A minibinder against a bacterial globin

A tryptophan, set in a helix between a glutamate and an arginine, was the most distinctive residue of the site addressed on this globin from the Terrabacteria group. The same helical surface carried a proline and two alanines, and beside it ran a loop near the target's C terminus. The binder was a helical protein of 72 residues. All structures and effects on binding described here were predicted by computation, and none was measured in a laboratory.

Target sequence: MGEEKQIPNLYEWAGGEATFQNLTATFYGKVLDDPLLRPLFIGMAQEHPKRVAWCLSEVFGGPKNYTEQRGGHRHLLEEHLHRHLSEQQRARWVSLLMETADEIGMPADPEFRAAFVSYIEWGSRIALSVSQPGVEIGEDLDPMPSWDWIVKPSVE

Starting binder sequence: MEEYDFSGLSKSLREYLERLIRRIENGDFGYSEQQIFILMALAREFERMKKPDLARFVFEILRKAMEYRRRR

Structure prediction before any mutation:
Amino acid sequence: MGEEKQIPNLYEWAGGEATFQNLTATFYGKVLDDPLLRPLFIGMAQEHPKRVAWCLSEVFGGPKNYTEQRGGHRHLLEEHLHRHLSEQQRARWVSLLMETADEIGMPADPEFRAAFVSYIEWGSRIALSVSQPGVEIGEDLDPMPSWDWIVKPSVE
Amino acid sequence: MEEYDFSGLSKSLREYLERLIRRIENGDFGYSEQQIFILMALAREFERMKKPDLARFVFEILRKAMEYRRRR
């Protein structure tokens, strides 16, 4: 029971804004070269990687830029309506993102990786679901998802 | 608990796995959706750490938890 230390949230542990901006900038560069994903993103806004970084940052405990600048959870879901995404596309998106996370040196401790990947898997499945024909977004949405440690890292 | 290789795991992670084992012994498979995705991610991390028996253990918990959730 030594001195108590505060555990950084997932955003801070990952390295903050610079890390998430680097992650999405690097990732979407790879997406445009990926035969399966390129058709989904070839027309994306130049600001799209920055907006995804805002979203991920907010989810993991960072500044609420996505809520404040893009309209929050409803807008996030609405970006996926009618895209008719496939499970193959979803899985590739996730795997390429995780390859990119490794490449840029995001933390490799199992506690962080499990928390990070669990959100990515959960969130991408929501995106897949809402992209299907006939789906409508409900009126009573929760705020943006918030993801925290399940197994906190040891601080000593 | 008897057969798994916990070497190289943090104390926090070992304690978490021990809690999972106790939940199984008590027949408790009521995991939240977030917890299910944490388990999925953890099993994959054990595969990357070359601990396939732990990965399989967690996948079995996950299978039972998804079964339990579907019945509710």
């Amino acid at each position: 029971m030594g001195e108590e230390k505060q555990i950084p949230n997932l955003y801070e542990w990952a390295g903050g804004e610079a890390t998430f901006q680097n992650l999405t900038a690097t990732f979407y560069g790879k997406v445009l070269d990926d035969p399966l994903l390129r058709p989904l993103f070839i027309g994306m806004a130049q600001e799209h990687p920055k907006r995804v970084a805002w979203c991920l940052s907010e989810v993991f405990g960072g500044p609420k830029n996505y809520t404040e600048q893009r309209g929050g959870h409803r807008h996030l879901l609405e970006e996926h309506l009618h895209r008719h995404l496939s499970e193959q596309q979803r899985a590739r998106w996730v795997s390429l993102l995780m390859e990119t996370a490794d490449e840029i040196g995001m933390p490799a401790d199992p506690e962080f990786r499990a928390a990070f990947v669990s959100y990515i898997e959960w969130g991408s499945r929501i995106a897949l679901s809402v992209s299907q024909p006939g789906v409508e977004i409900g009126e009573d949405l929760d705020p943006m998802p918030s993801w925290d440690w399940i197994v906190k890292p040891s601080v000593e | 608990m008897e057969e798994y290789d916990f070497s190289g795991l943090s104390k926090s992670l070992r304690e978490y796995l021990e809690r999972l084992i106790r939940r199984i012994e008590n027949g408790d498979f009521g995991y939240s959706e977030q917890q299910i995705f944490i388990l999925m991610a953890l099993a994959r991390e054990f595969e990357r750490m070359k601990k396939p028996d732990l990965a399989r253990f967690v996948f079995e918990i996950l299978r039972k938890a998804m079964e339990y959730r579907r019945r509710r």

The tryptophan was target Trp122. The binder presented its second helix to this residue and to the nearby target Ala114, Val117 and Ser118, while its first helix lay against target Pro110 and the loop around Val151. Each design was made by mutating the template, meaning the best binder up to that point, and was compared with it. All mutations were in the binder.

(1) Phe37Met and Arg48Ala altered the second helix. Phe37 had packed against target Ser118, Glu121, Trp122 and Arg125, and Arg48 had lain close to the like charge of target Arg113. Predicted binding was reduced, and the starting binder remained the template. The model could not place the variant reliably, so its contacts were unknown. Removing a positive charge near Arg113 would seem harmless, which casts suspicion on the exchange of a flat aromatic ring for a flexible methionine, although the two mutations were not tested apart.

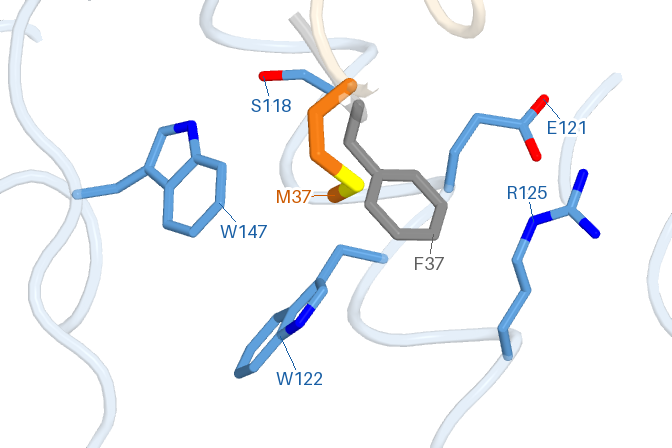
Phe37Met beside target Ser118, Glu121, Trp122, Arg125 and Trp147, with the old side chain in gray, the new one in orange and the target's residues in blue. These views use one predicted model apiece and draw its polar contacts as dashes; the text counts only contacts that most of the models share.

(2) Ser10Gln lengthened a polar side chain in the loop before the first helix, where the serine had formed a hydrogen bond with target Glu111. The mutation was computed to be unfavorable and was discarded. No dependable binding geometry emerged. Glutamine can also donate a hydrogen bond, but its amide sits farther from the backbone and has more freedom to move, so the short reach of serine probably suited this carboxylate better.

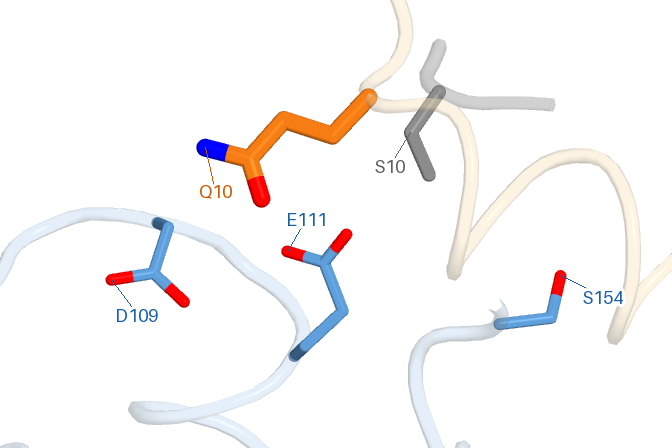
Ser10Gln with target Asp109, Glu111 and Ser154.

(3) Gly30Asp fell in the loop before the second helix, and Lys64Arg in the third helix. Neither original residue had made lasting contact with the target. Predicted affinity increased, and the double mutant became the template. The new side chains also stayed clear of the target, so the contacts did not explain the gain. Replacing a flexible glycine might have steadied the loop leading into the binding helix, but the benefit could not be assigned to either mutation.

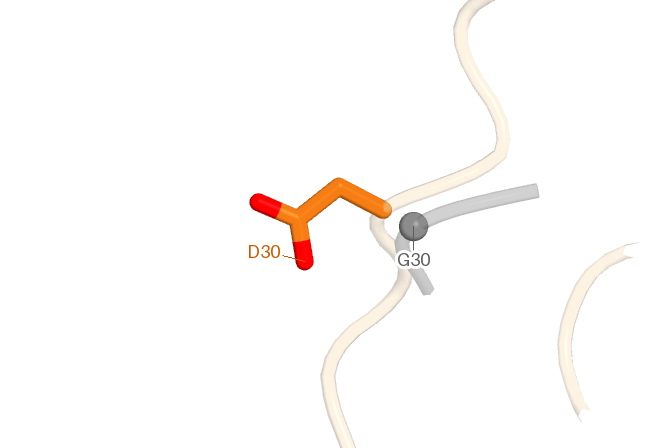
Gly30Asp, with no target residue near enough to be drawn.

(4) The next design combined Ile38Tyr, Glu45Phe and Pro52Glu. Ile38 had packed against target Ser118 and Ile150. Glu45 had rested on target Pro110 and Arg113, forming a salt bridge with the latter, while Pro52, in the third helix, had no regular partner on the target. The modelled interaction got stronger, and all three mutations were carried forward. Tyr38 touched target Ala114, Ala115, Ile150 and Val151, spanning the helical surface and the loop. Phe45 lay on Pro110 without the salt bridge, and Glu52 stayed out of the interface. Elsewhere, binder Gln34 gained contact with Ile150 and binder Met49 lost contact with Pro110. Small alanines leave room for a large ring, and proline offers a nonpolar face, so better coverage of these surfaces plausibly outweighed the lost ion pair. No single mutation could be credited.

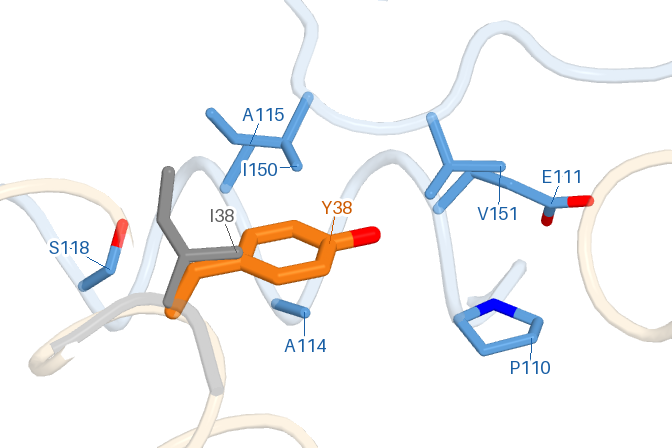
Ile38Tyr among target Pro110, Glu111, Ala114, Ala115, Ser118, Ile150 and Val151.

(5) Ser12Pro and Arg14Gln lay near the start of the first helix. Ser12 had made hydrogen bonds to the backbone of target Lys152 and to target Ser154, whereas Arg14 had not engaged the target. Predicted binding was essentially unchanged, and the template was kept. Pro12 gave up the hydrogen bonds and packed against Ser154, while Gln14 remained unengaged. Polar bonds at the rim of an interface compete with water, which may explain why these could be exchanged for packing.

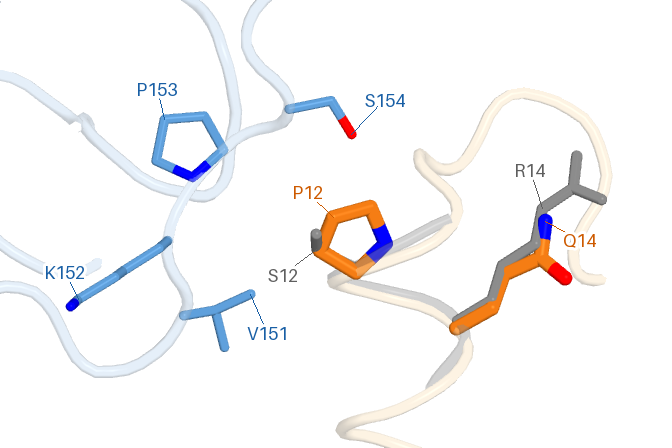
Ser12Pro and Arg14Gln with target Val151, Lys152, Pro153 and Ser154.

(6) Tyr38Val, Met40Phe and Leu42Met were introduced together in the second helix. Tyr38 had covered target Ala114, Ala115, Ile150 and Val151, Met40 had only grazed target Arg125, and Leu42 had packed on Ala114. The combination was predicted to destabilize the complex severely and was dropped. The binder no longer had a well-defined position on the target. Valine is too short to span the surface that tyrosine had covered, a likely source of the loss, but the reshaped side chains at 40 and 42 could also have disturbed the fit.

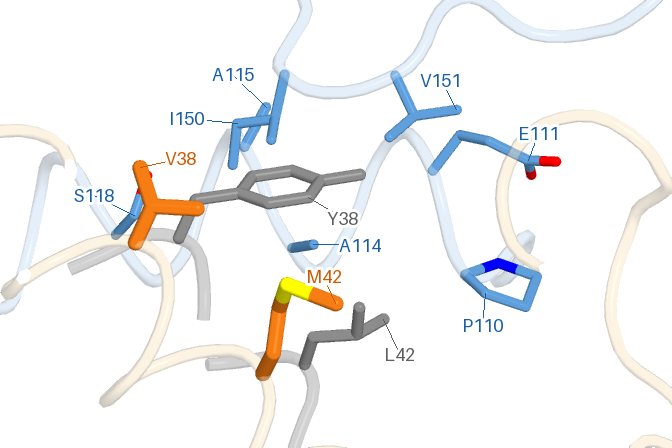
Tyr38Val and Leu42Met with target Pro110, Glu111, Ala114, Ala115, Ser118, Ile150 and Val151.

(7) Ser12Pro was made alone, again replacing the serine bonded to target Ser154 and the Lys152 backbone. Predicted affinity stayed about level, and the template stood. The proline packed on Ser154 as before. This suggested that the neutral result of design 5 had not concealed large opposing effects. Proline is often tolerated in the first turn of a helix, where its missing amide hydrogen costs little.

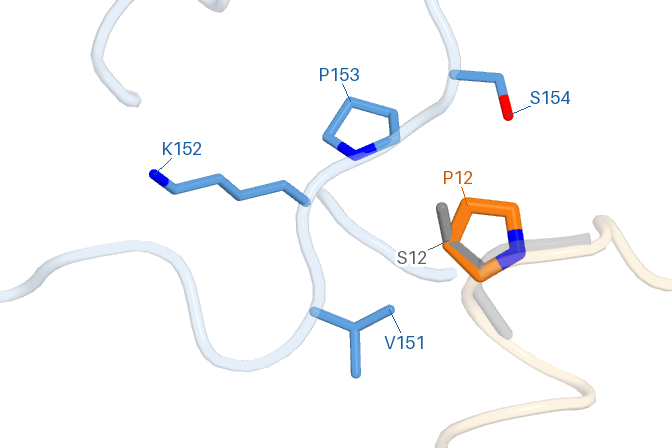
Ser12Pro near target Val151, Lys152, Pro153 and Ser154.

(8) Leu13Ala, Tyr16Arg and Tyr38Leu involved both contacting helices. Leu13 had packed on target Pro110 and Tyr16 on target Ile150 and Val151, while Tyr38 had joined those two loop residues to Ala114 and Ala115. Predicted binding was greatly reduced, so none of the mutations was retained. The variant's placement was too uncertain for contacts to be read. Two nonpolar contacts had probably shrunk while a charge arrived beside a hydrophobic patch. Since isoleucine at 38 had supported a modelled complex earlier, losing that ring alone was not an obvious explanation for the whole effect.

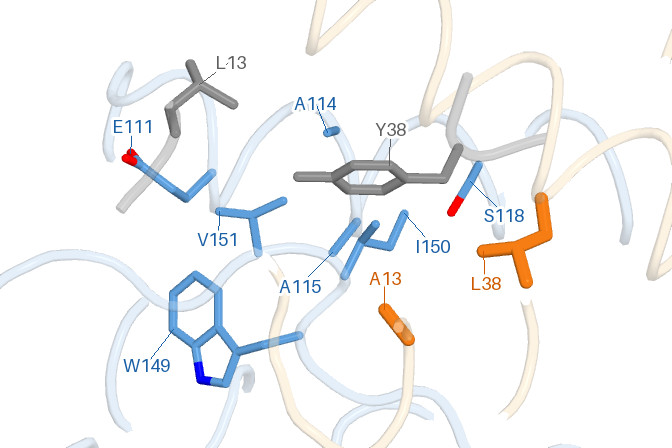
Tyr38Leu and Leu13Ala with target Glu111, Ala114, Ala115, Ser118, Trp149, Ile150 and Val151.

(9) Gln34Leu, Phe37Arg and Ala41Val ran along one face of the second helix. Gln34 had touched target Trp147 and Ile150, Phe37 had occupied the surface around target Trp122, and Ala41 had sat against target Ala114, Val117 and Ser118. The design was computed to be highly unfavorable and was set aside. It yielded no trustworthy arrangement of the two chains. Arginine at 37 would remove the ring and bring a positive charge near target Arg125, and a branched valine could crowd the close approach of the helices at 41. Any of the three mutations might have contributed.

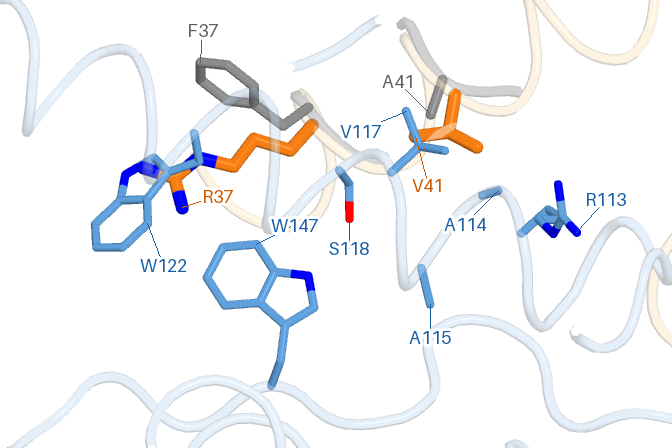
Phe37Arg and Ala41Val, overlaid on the template's pose, with target Arg113, Ala114, Ala115, Val117, Ser118, Trp122 and Trp147.

(10) Leu62Asp replaced a nonpolar residue of the third helix, which had no persistent target contact, with an acidic one. Predicted binding was improved, and this design became the template. Asp62 did not reach the target either, but binder Met40 now packed on target Glu121, and binder Phe45 added contact with target Arg113. The effect was therefore presumably indirect, perhaps a small shift in how the third helix supported the second. The contacts did not reveal why aspartate should produce it.

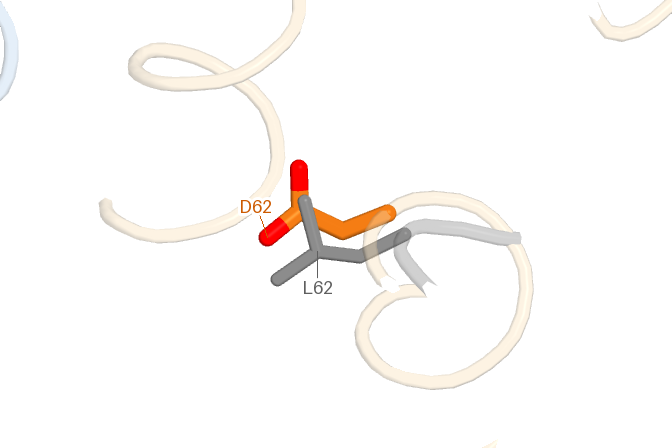
Leu62Asp, with no target residue within drawing distance.

(11) Lys11Pro changed a residue at the beginning of the first helix that had just brushed target Ser154. The modelled interaction was neither appreciably stronger nor weaker, and the lysine was kept. Proline made the same marginal contact. The position apparently contributed little to recognition and lay early enough in the helix to accept the ring.

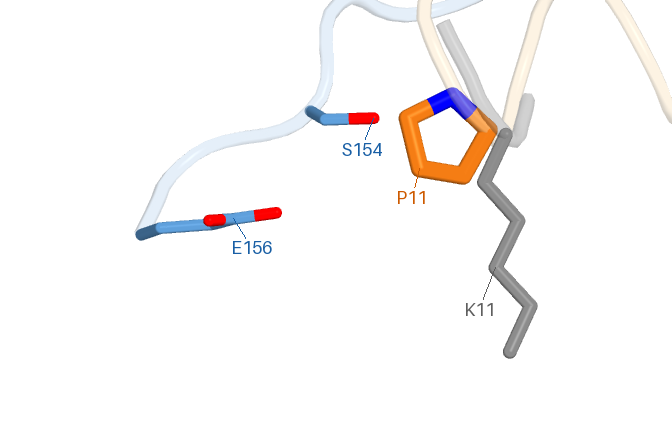
Lys11Pro with target Ser154 and Glu156.

(12) Glu3Asn, in the N-terminal loop, was paired with Arg44Lys in the second helix. Neither old residue had a steady target contact in the template, although Arg44 had formed a salt bridge with target Glu121 in the starting complex. The pair was computed to be about neutral and was not adopted. Lys44 formed a salt bridge with Glu121, and Asn3 remained apart from the target. An exposed ion pair may gain little once both partners have paid for shedding water and losing mobility.

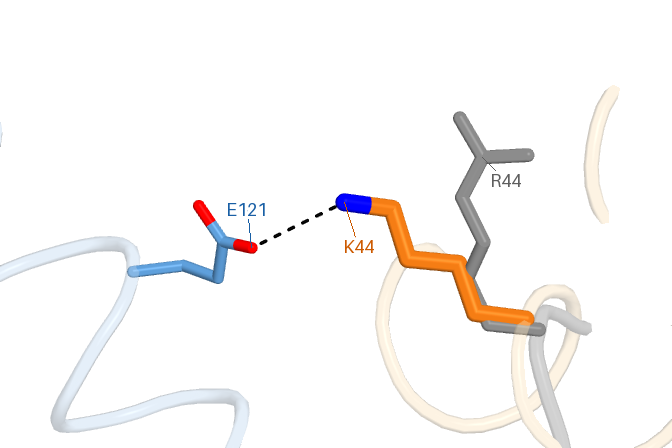
Arg44Lys and target Glu121.

(13) Leu13Phe, Gln34Leu and Phe37Leu placed different hydrophobic side chains in the interface. Leu13 had contacted target Pro110 and Val151, Gln34 had lain on target Trp147 and Ile150, and Phe37 had packed on target Ser118, Glu121, Trp122 and Arg125. Predicted affinity decreased sharply, and the template was left as it was. The model settled on no convincing complex. Hydrophobicity alone seemed insufficient: phenylalanine may have been too bulky at 13, and leucine lacks the flat face of the ring at 37. Methionine, arginine and leucine at 37 had all accompanied losses, though always alongside other mutations, and Gln34Leu was shared with design 9.

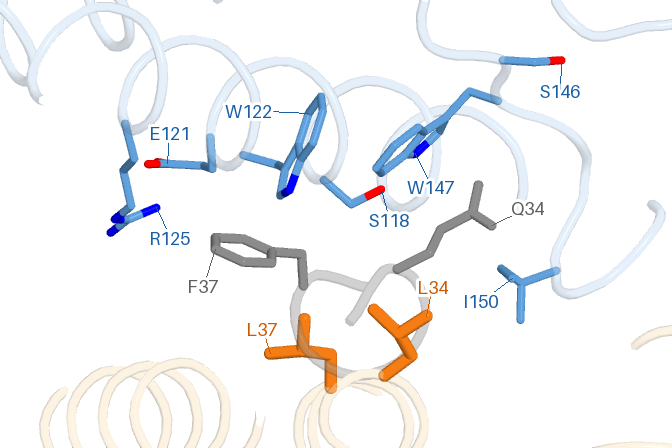
Phe37Leu and Gln34Leu, overlaid on the template's pose, with target Ser118, Glu121, Trp122, Arg125, Ser146, Trp147 and Ile150.

(14) Leu39Ile exchanged two isomers at a position in the second helix that had made no sustained contact with the target. Predicted binding was much the same, and leucine stayed. Isoleucine also found no target partner, so this conservative mutation probably left the binding face undisturbed.

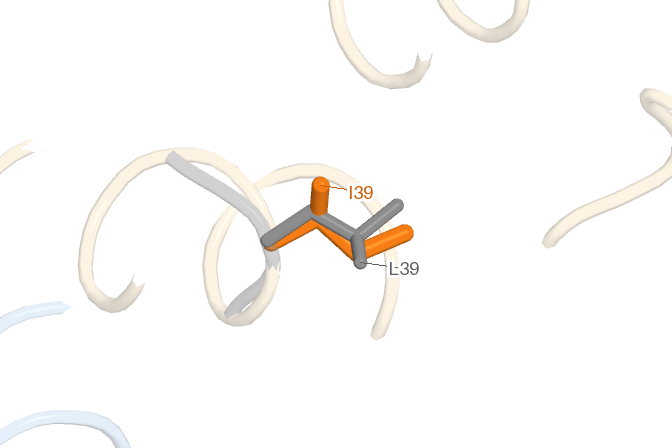
Leu39Ile, with no target residue close enough to appear.

(15) Arg44Lys was combined with Val58Leu and Met66Val in the third helix. None of the three original residues had consistently touched the target. The mutations were predicted neither to stabilize nor to destabilize the complex noticeably, and they were not carried forward. Lys44 again paired with target Glu121, while Leu58 and Val66 stayed outside the interface. The agreement with design 12 supported the inference that this salt bridge added little.

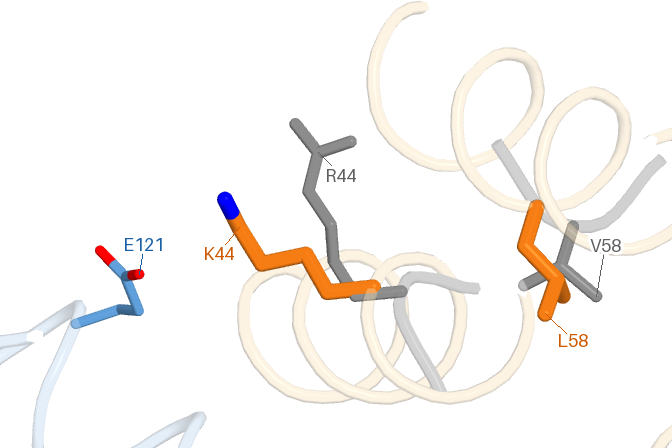
Arg44Lys and Val58Leu with target Glu121.

(16) Ser12Pro was joined by Ala65Gly in the third helix. Ser12 had been hydrogen bonded to target Ser154 and the Lys152 backbone, and Ala65 had lain outside the interface. Predicted affinity hardly moved, leaving the template in place. Pro12 once more packed on Ser154, and Gly65 made no steady contact. Glycine usually weakens a helix, but it appeared to be tolerated here, away from the target.

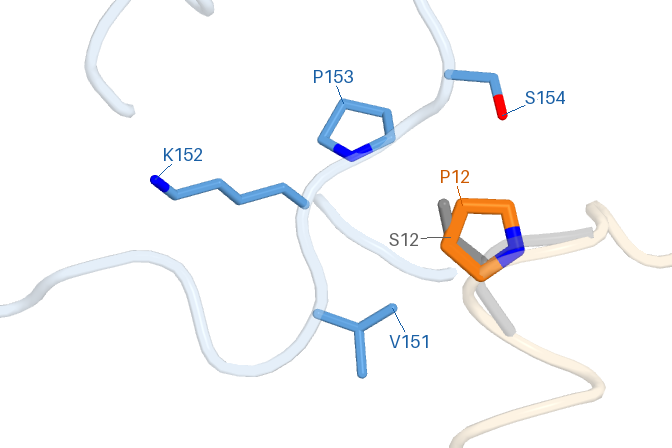
Ser12Pro alongside target Val151, Lys152, Pro153 and Ser154.

The best binder was design 10, which carried Gly30Asp, Ile38Tyr, Glu45Phe, Pro52Glu, Leu62Asp and Lys64Arg. Its predicted binding was far stronger than that of the starting binder, and its interface was modelled with confidence.

Final binder sequence: MEEYDFSGLSKSLREYLERLIRRIENGDFDYSEQQIFYLMALARFFERMKKEDLARFVFEIDRRAMEYRRRR

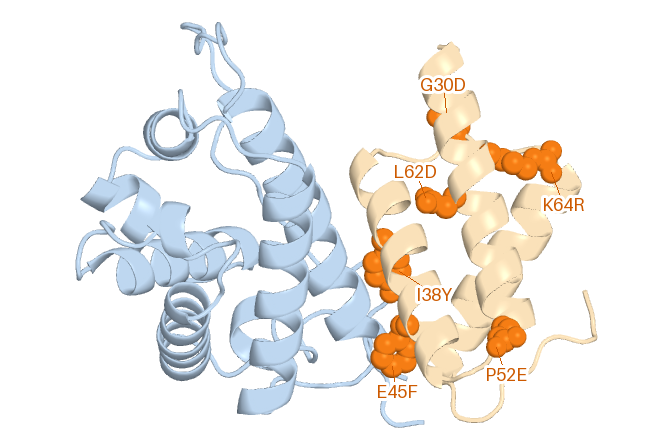
The final complex, with the target in pale blue, the binder in pale orange and the side chains that differ from the start as orange spheres.

Taken together, the predictions favored a binder whose second helix carried a closely fitted nonpolar face: an aromatic ring at 37 against target Trp122, a tyrosine at 38 bridging target Ala114 and Ala115 to Ile150 and Val151, and a phenylalanine at 45 over target Pro110 and Arg113. Around these lay a small alanine at 41, leucine at 42 and glutamine at 34, with Leu13 and Tyr16 of the first helix covering target Pro110, Ile150 and Val151. These preferences came from grouped mutations, so their individual weights remained uncertain. Among the polar contacts, the predictions favored a short serine at 10 for target Glu111, but were indifferent to the hydrogen bonds of binder Ser12 and to a salt bridge from 44 to target Glu121. Away from the interface they favored aspartate at 62, and the pair Asp30 and Arg64, for reasons that remained unclear. They argued against lengthening the side chain at 10, and against combinations that removed the aromatic rings, placed positive charge on the packing surfaces or added bulk at 13 and 41.